The target is NrdH-redoxin from a Thorarchaeota archaeon.

Target sequence: MKATVYIAPQCPHAAKLIEFLAANGVEMEKKSILDGDNVVRELFEVSKQRAVPVAVIDGEVFVGFDRRVERRLKRKLEGTGSV

Starting binder: SNREKRQKAEIAKLVRVLATIVNKMESDRELNMAISQLRGVVRSARKVRGKIKGSEVSKAERQLKRVIRARKKGDFKKAIKEAKKLIKLLKGLN

Predicted structure:
């Protein structure tokens, strides 16, 4: 299972999201807003907003990383565990 | 040093990207993320530039407090205005 993860270097929530996905065996393609305006544009296109972190998994978009998002991610990872 | 040069360049690059975000942001979530990143940039600027440009870094630190204060008051437009001023100060450090 693979996620595209949009991040920034000084965002503790991004660090926690990365740790969570890694602990659950999710392969990640990480894209940093430091890489340029094209990454910010891409982030806006997929999520309709510019805050990080954002994870995209099987076309489903997860904005931020708090307890609610963590529960959503767990359900998705459990529900797609055969993938 | 090469490390210091790379750190300075990284700060400048992040400031350019944050300028774009601050100019286009429309939500509290975006503002909160921008403030978090700006706080990190100011901290990095203190570390990398504070010895030589301490006064300018201090101005940026005070301006960050103004951004945070405006956000705490719920004045979104003022928070953006103050964040744009902080961006200008940070660009001046490079």

All structures and binding outcomes here are computed predictions, untested by experiment.

Is this binder improved by alanine in place of Lys13, asparagine in place of Ser36 and alanine in place of Gly92? It appears so, in the prediction. On the binder's second helix, Asn36 rests against target Pro12 and His13 and hydrogen-bonds to the His13 backbone, where serine only grazed the surface. On the first helix, Ala13 still touches target Leu34 but loses lysine's hydrogen bond. Ala92 makes no lasting contact. The pose also shifts, so credit is uncertain. This variant becomes the parent, the design that receives further edits.

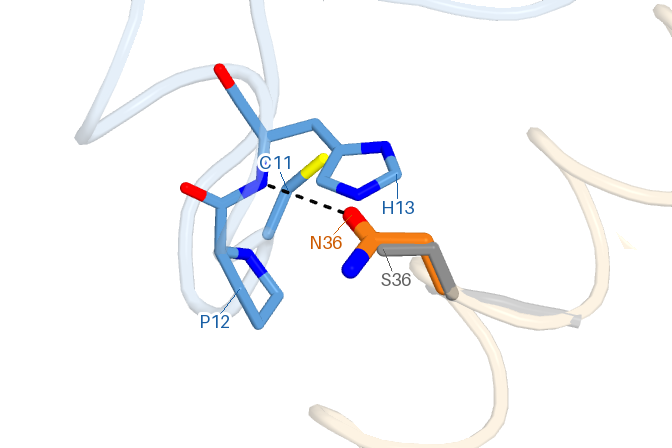
Asparagine in place of Ser36 near target Cys11, Pro12 and His13, with the old binder overlaid on the new pose (old side chain gray, new orange, target blue). Only one of the repeated predictions is pictured each time, with dashes for its possible hydrogen bonds; the text goes by what most predictions agree on, which may be fewer bonds.

Do aspartate in place of Ala13, lysine in place of Ile68 and leucine in place of Ala83 weaken or strengthen the grip? They strengthen it greatly, as modelled. Asp13 only brushes target Leu34, which binder Val17 now packs against, and binder Glu30 regains a hydrogen bond to the target's Arg50 backbone. Positions 68 and 83 lie off the interface, and the contacts hardly explain so large a gain. The edits are kept.

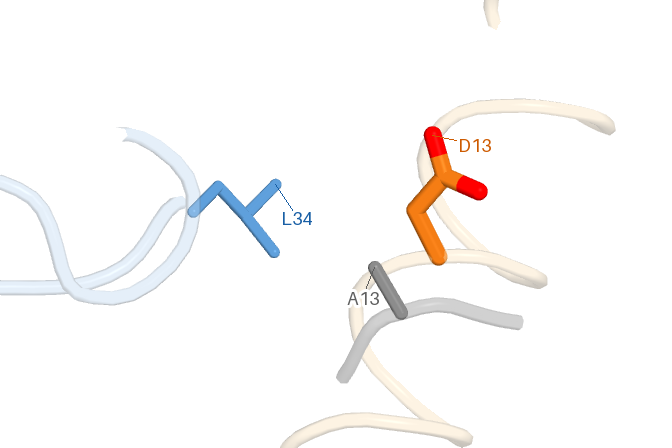
Aspartate in place of Ala13, beside target Leu34.

Do aspartate in place of Asn32 and leucine in place of Ala34 weaken the interaction? No, it is predicted to tighten. Both sit on the second helix. Position 32 stays clear of the target, while the longer leucine just reaches target Ala51, perhaps adding a little nonpolar cover. This is the new parent.

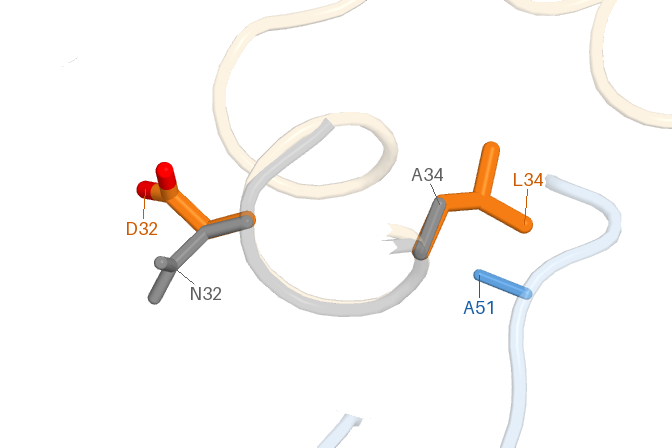
Leucine in place of Ala34 and aspartate in place of Asn32, with target Ala51.

With glutamate in place of Gln7, serine in place of Asn23, alanine in place of Met25 and tyrosine in place of Arg49, is the binder stronger or weaker? Stronger, by prediction. Gln7 had skimmed target Gln10, but none of the new residues makes steady contact, and binder Glu30 and Ser44 lose hydrogen bonds. The contacts leave the gain unexplained. These edits carry forward.

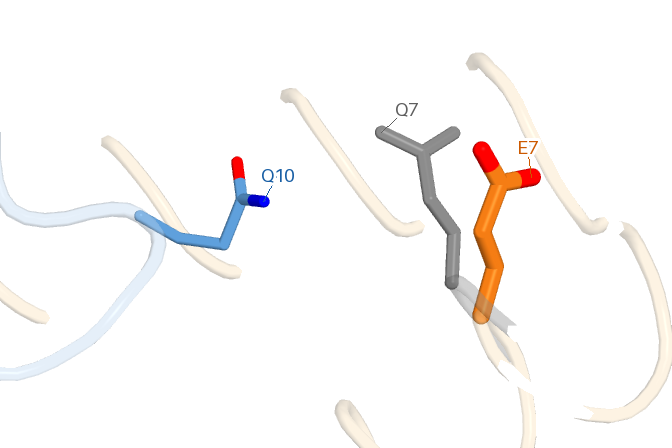
Glutamate in place of Gln7, with target Gln10.

Would a variant with aspartate in place of Glu10, tyrosine in place of Arg29, alanine in place of Glu30 and methionine in place of Asn36 bind less well than the parent? Yes, far less well in the prediction, which finds no reliable pose. In the parent, Glu10 hydrogen-bonds to target Gln10, and the other three touch target Val63, Gln49 and the Pro12–His13 pair, respectively. Blame cannot be divided, and the parent stays.

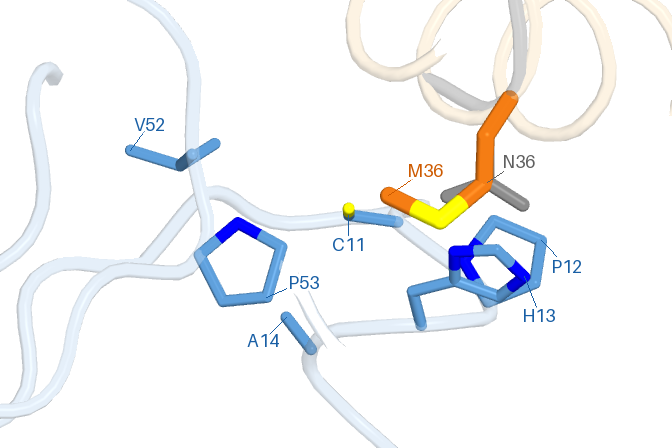
Methionine in place of Asn36, overlaid on the parent's pose near target Pro12 and His13.

Is the parent improved by methionine in place of Ile21, glutamine in place of Lys24, leucine in place of Arg39 and leucine in place of Gly40? It appears not; predicted binding falls sharply, with no dependable placement. Ile21 and Lys24 lay against target Arg50, and Arg39 against target Pro12. Gly40 sat just by target Gln10 and Pro12, where leucine may be too bulky.

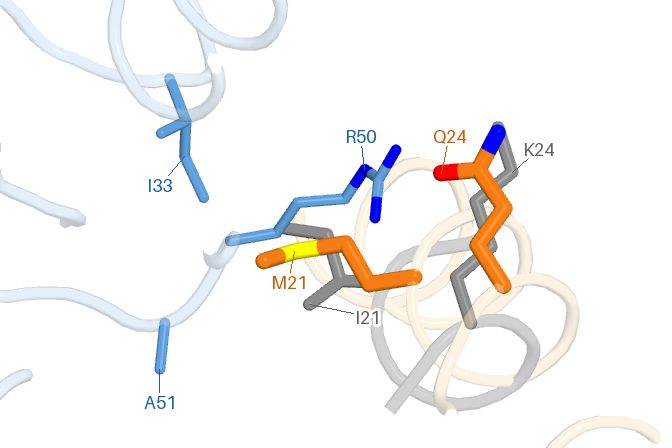
Methionine in place of Ile21 and glutamine in place of Lys24, near target Ile33, Arg50 and Ala51.

What happens to the grip with arginine in place of Leu14, tryptophan in place of Gln37 and isoleucine in place of Arg39? It is expected to weaken greatly, and the docking becomes uncertain. Leu14 nestled against target Pro9, Gln10 and Leu34, probably a poor spot for a charge. Gln37 hydrogen-bonded to the target backbone at Pro9 and Gln10, which a bulky indole is unlikely to reproduce.

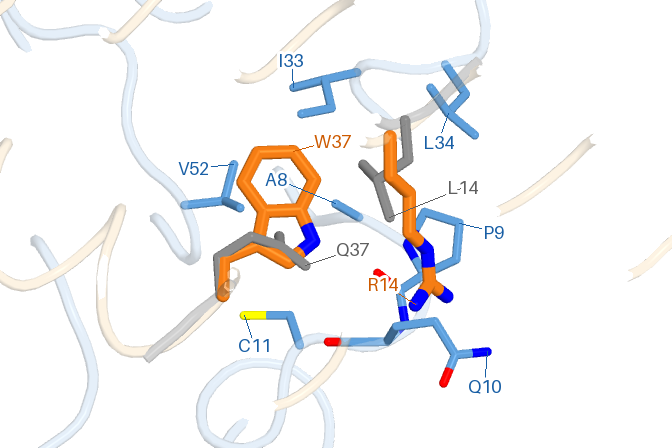
Tryptophan in place of Gln37 and arginine in place of Leu14, overlaid on the parent's pose near target Pro9, Gln10, Cys11 and Leu34.

Do methionine in place of Leu14, phenylalanine in place of Met33, glutamate in place of Asn36 and lysine in place of Ser44 weaken the interaction? Yes, severely, as computed. The pose shifts, and Met14 and Lys44 let go of target Gln10. Phe33 gains target Ile33 but leaves Val63 and Gly64, which flexible methionine reached. Glu36 only skims target Pro12 and His13.

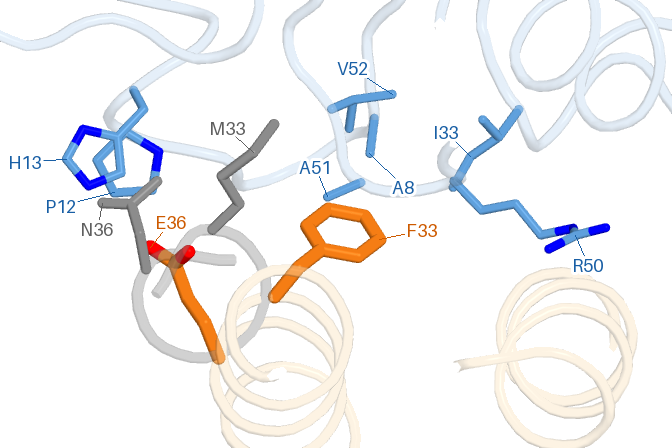
Phenylalanine in place of Met33 and glutamate in place of Asn36, near target Pro12, His13, Ile33, Ala51 and Val52.

Is a variant with aspartate in place of Ile21, aspartate in place of Met33 and histidine in place of Ser44 stronger or weaker than the parent? Much weaker by prediction, with no trustworthy pose. Met33 covered target Ala51, Val52, Val63 and Gly64, and burying a carboxylate on that nonpolar patch would probably be costly. The parent's contacts with target Arg50 and Gln10 are also edited.

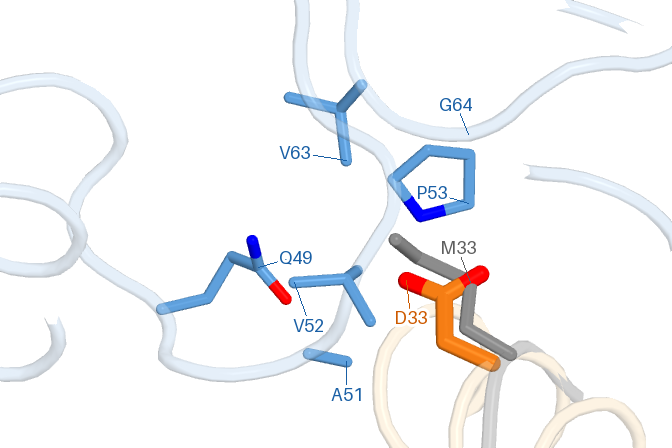
Aspartate in place of Met33, overlaid on the parent's pose near target Ala51, Val52, Val63 and Gly64.

Would the binder hold less well with methionine in place of Glu10, histidine in place of Asn36 and serine in place of Gln37? Yes, far less well in the model, which cannot place it confidently. All three faced the target's Pro9–His13 stretch. Methionine cannot replicate Glu10's hydrogen bond, and serine is probably too short for Gln37's.

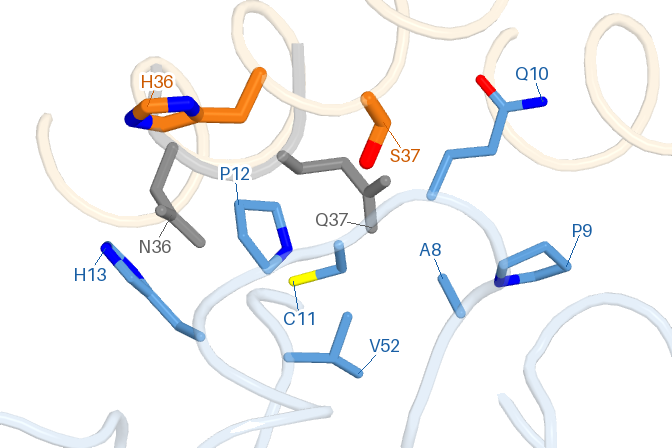
Histidine in place of Asn36 and serine in place of Gln37, along target Ala8 to His13.

Is the parent improved by asparagine in place of Asp13, aspartate in place of Ile21 and isoleucine in place of Val41? It appears not; predicted binding is far worse, and no convincing pose emerges. Asp13 touched target Leu34, and Val41 grazed target Gln10. Aspartate might seem a natural partner for target Arg50, but Ile21's nonpolar packing there may matter more.

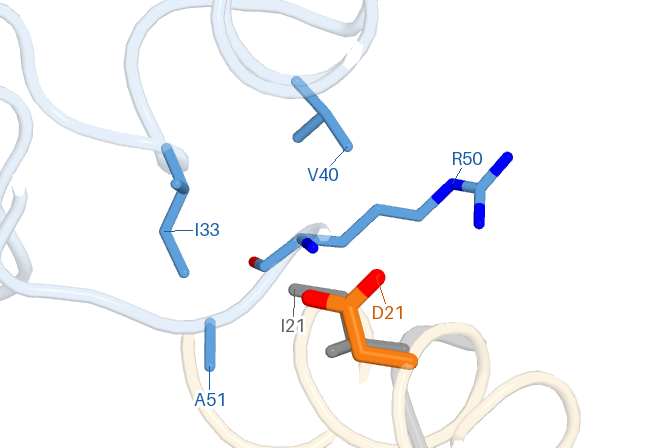
Aspartate in place of Ile21, overlaid on the parent's pose near target Ile33, Val40 and Arg50.

Do aspartate in place of Glu10, lysine in place of Asp13, asparagine in place of Lys24 and glycine in place of Asn36 loosen or tighten the grip? They loosen it greatly, as modelled. Lys13 recovers its hydrogen bond to target Leu34, and Asn24 still meets target Arg50. However, the shorter Asp10 loses its bond to target Gln10, and Gly36 has no side chain to cover target Pro12 and His13.

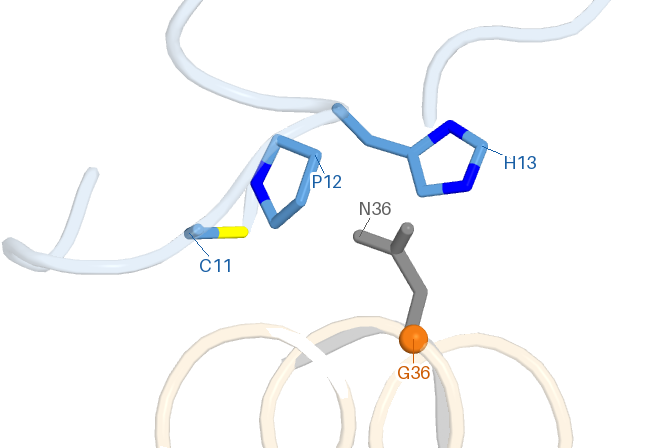
Glycine in place of Asn36, beside target Cys11, Pro12 and His13.

Do tyrosine in place of Ile21 and serine in place of Glu30 weaken the interaction? Yes, the predicted loss is large. Tyr21 adds packing on target Ile33 and Val40 and a hydrogen bond to the Arg50 backbone, while Ser30 only brushes target Gln49, where glutamate packed. Extra contacts need not mean a better fit, though either edit could be responsible.

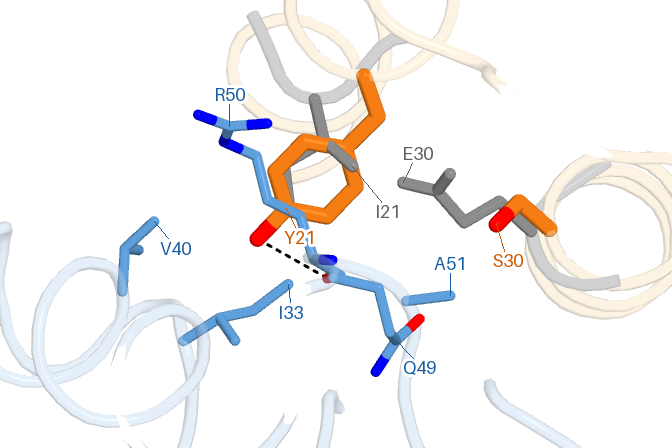
Tyrosine in place of Ile21 and serine in place of Glu30, near target Ile33, Val40, Gln49 and Arg50.

With valine in place of Ile21, glutamine in place of Arg29 and asparagine in place of Gly40, is the binder stronger or weaker? Weaker, by prediction. Val21 and Gln29 keep their target partners, Arg50 and Val63. Asn40 hydrogen-bonds to the target's Gln10 backbone, but binder Asn36 loses target Pro12 and His13, and Gln37 its bond to target Pro9. Filling glycine's space may displace these neighbors.

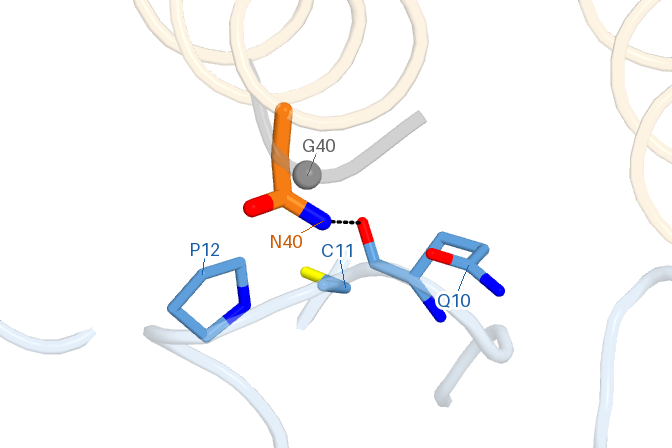
Asparagine in place of Gly40, beside target Gln10, Cys11 and Pro12.

Would proline in place of Val17, isoleucine in place of Glu30, leucine in place of Gln37 and alanine in place of Val41 make it bind less well? Yes, far less well as computed, with the pose left in doubt. Proline may distort the first helix where Val17 met target Ile33 and Leu34, and leucine's side chain cannot make Gln37's hydrogen bonds.

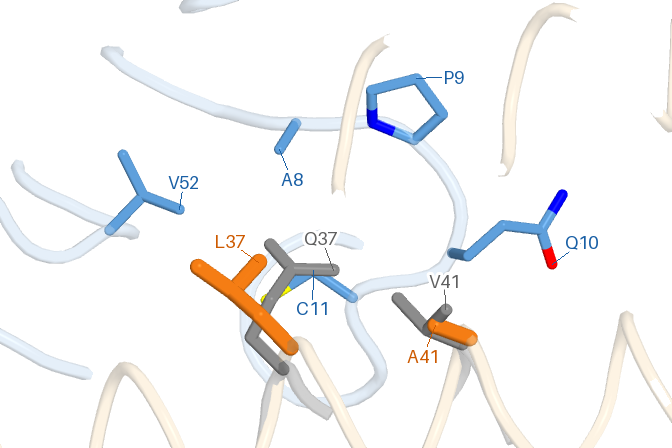
Leucine in place of Gln37 and alanine in place of Val41, overlaid on the parent's pose near target Pro9, Gln10 and Cys11.

Is the parent improved by leucine in place of Arg29, phenylalanine in place of Met33 and methionine in place of Gln37? It appears not; predicted binding drops steeply. Leu29 moves from target Val63 to Gln49, and Phe33 again misses target Val63 and Gly64. Met37 packs against target Gln10 and Cys11 but lacks glutamine's hydrogen bonds.

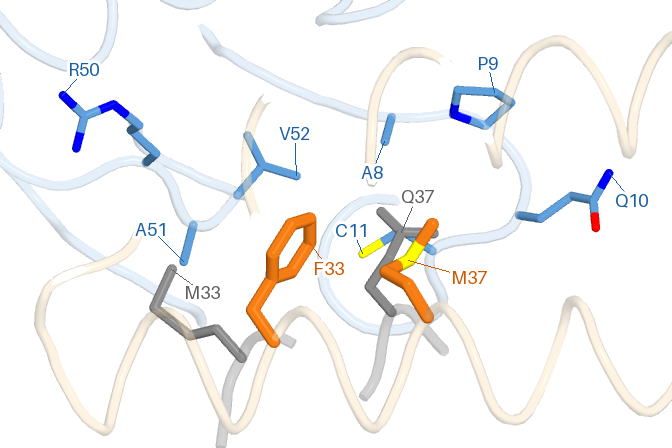
Phenylalanine in place of Met33 and methionine in place of Gln37, near target Gln10, Cys11, Ala51 and Val52.

How is the grip affected by glutamate in place of Lys24, isoleucine in place of Arg29 and glutamate in place of Gln37? It is predicted to weaken greatly, even though Glu24 turns a like-charge pairing with target Arg50 into a salt bridge. Ile29 scarcely reaches target Val63. Glu37, lacking glutamine's amide donor, trades the target's Pro9 and Gln10 backbone for that of Val52.

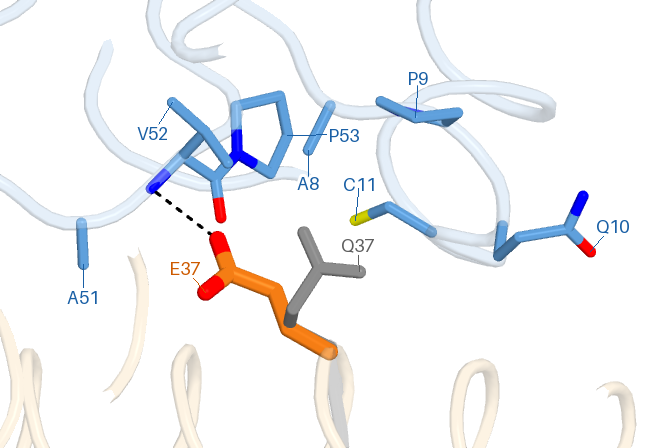
Glutamate in place of Gln37, near target Pro9, Gln10, Cys11 and Val52.

Do tryptophan in place of Arg29 and asparagine in place of Ser44 weaken the interaction? Yes, heavily, in the prediction. They still touch target Val63 and Gln10, respectively, and tryptophan removes a positive charge near target Arg68. Yet binder Gln37 loses its hydrogen bonds and Arg39 leaves target Pro12, suggesting that the added bulk unsettles the second helix.

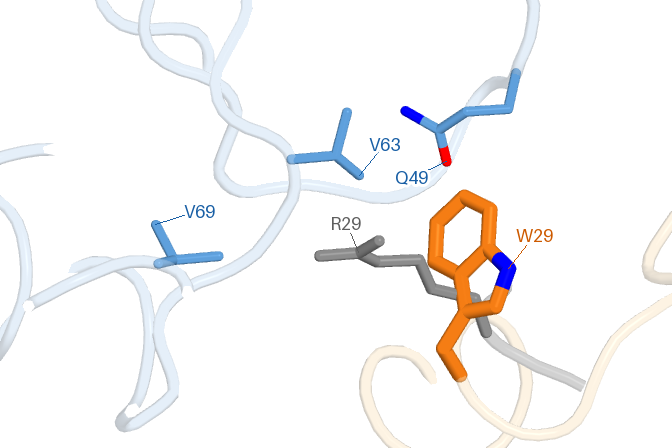
Tryptophan in place of Arg29, near target Gln49, Val63 and Val69.

The best design is the fourth variant, predicted to bind far better than the start: SNREKREKAEIADLVRVLATIVSKAESDRELDMLINQLRGVVRSARKVYGKIKGSEVSKAERQLKRVKRARKKGDFKKAIKELKKLIKLLKALN

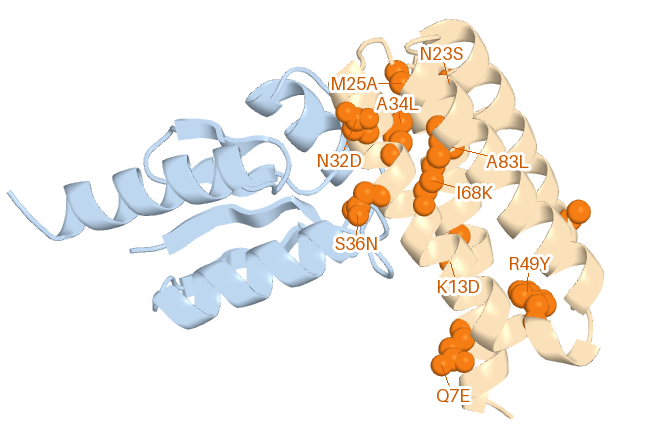
The final complex, with the target pale blue, the binder pale orange and side chains that differ from the start as orange spheres.

The predictions favor two helices with well-fitted side chains, although edits always came in groups, so each preference is an inference. Against the target's Pro9–His13 stretch, the binder does best with Gln37's amide bonding to the backbone, Glu10 reaching target Gln10, Asn36 and Arg39 on target Pro12, and small residues at 40 and 44. Nonpolar side chains carry much of the rest: Met33 across target Ala51, Val52, Val63 and Gly64, Leu14 and Val17 by target Leu34, and Ile21 against target Arg50. The long side chains of binder Arg29 and Glu30 are favored at target Val63 and Gln49.

The predictions argue against replacing Gln37, putting charges at binder positions 14, 21 or 33, and introducing aromatic rings at 21, 29 or 33. A new salt bridge or hydrogen bond appears to be poor compensation for disturbing the existing fit.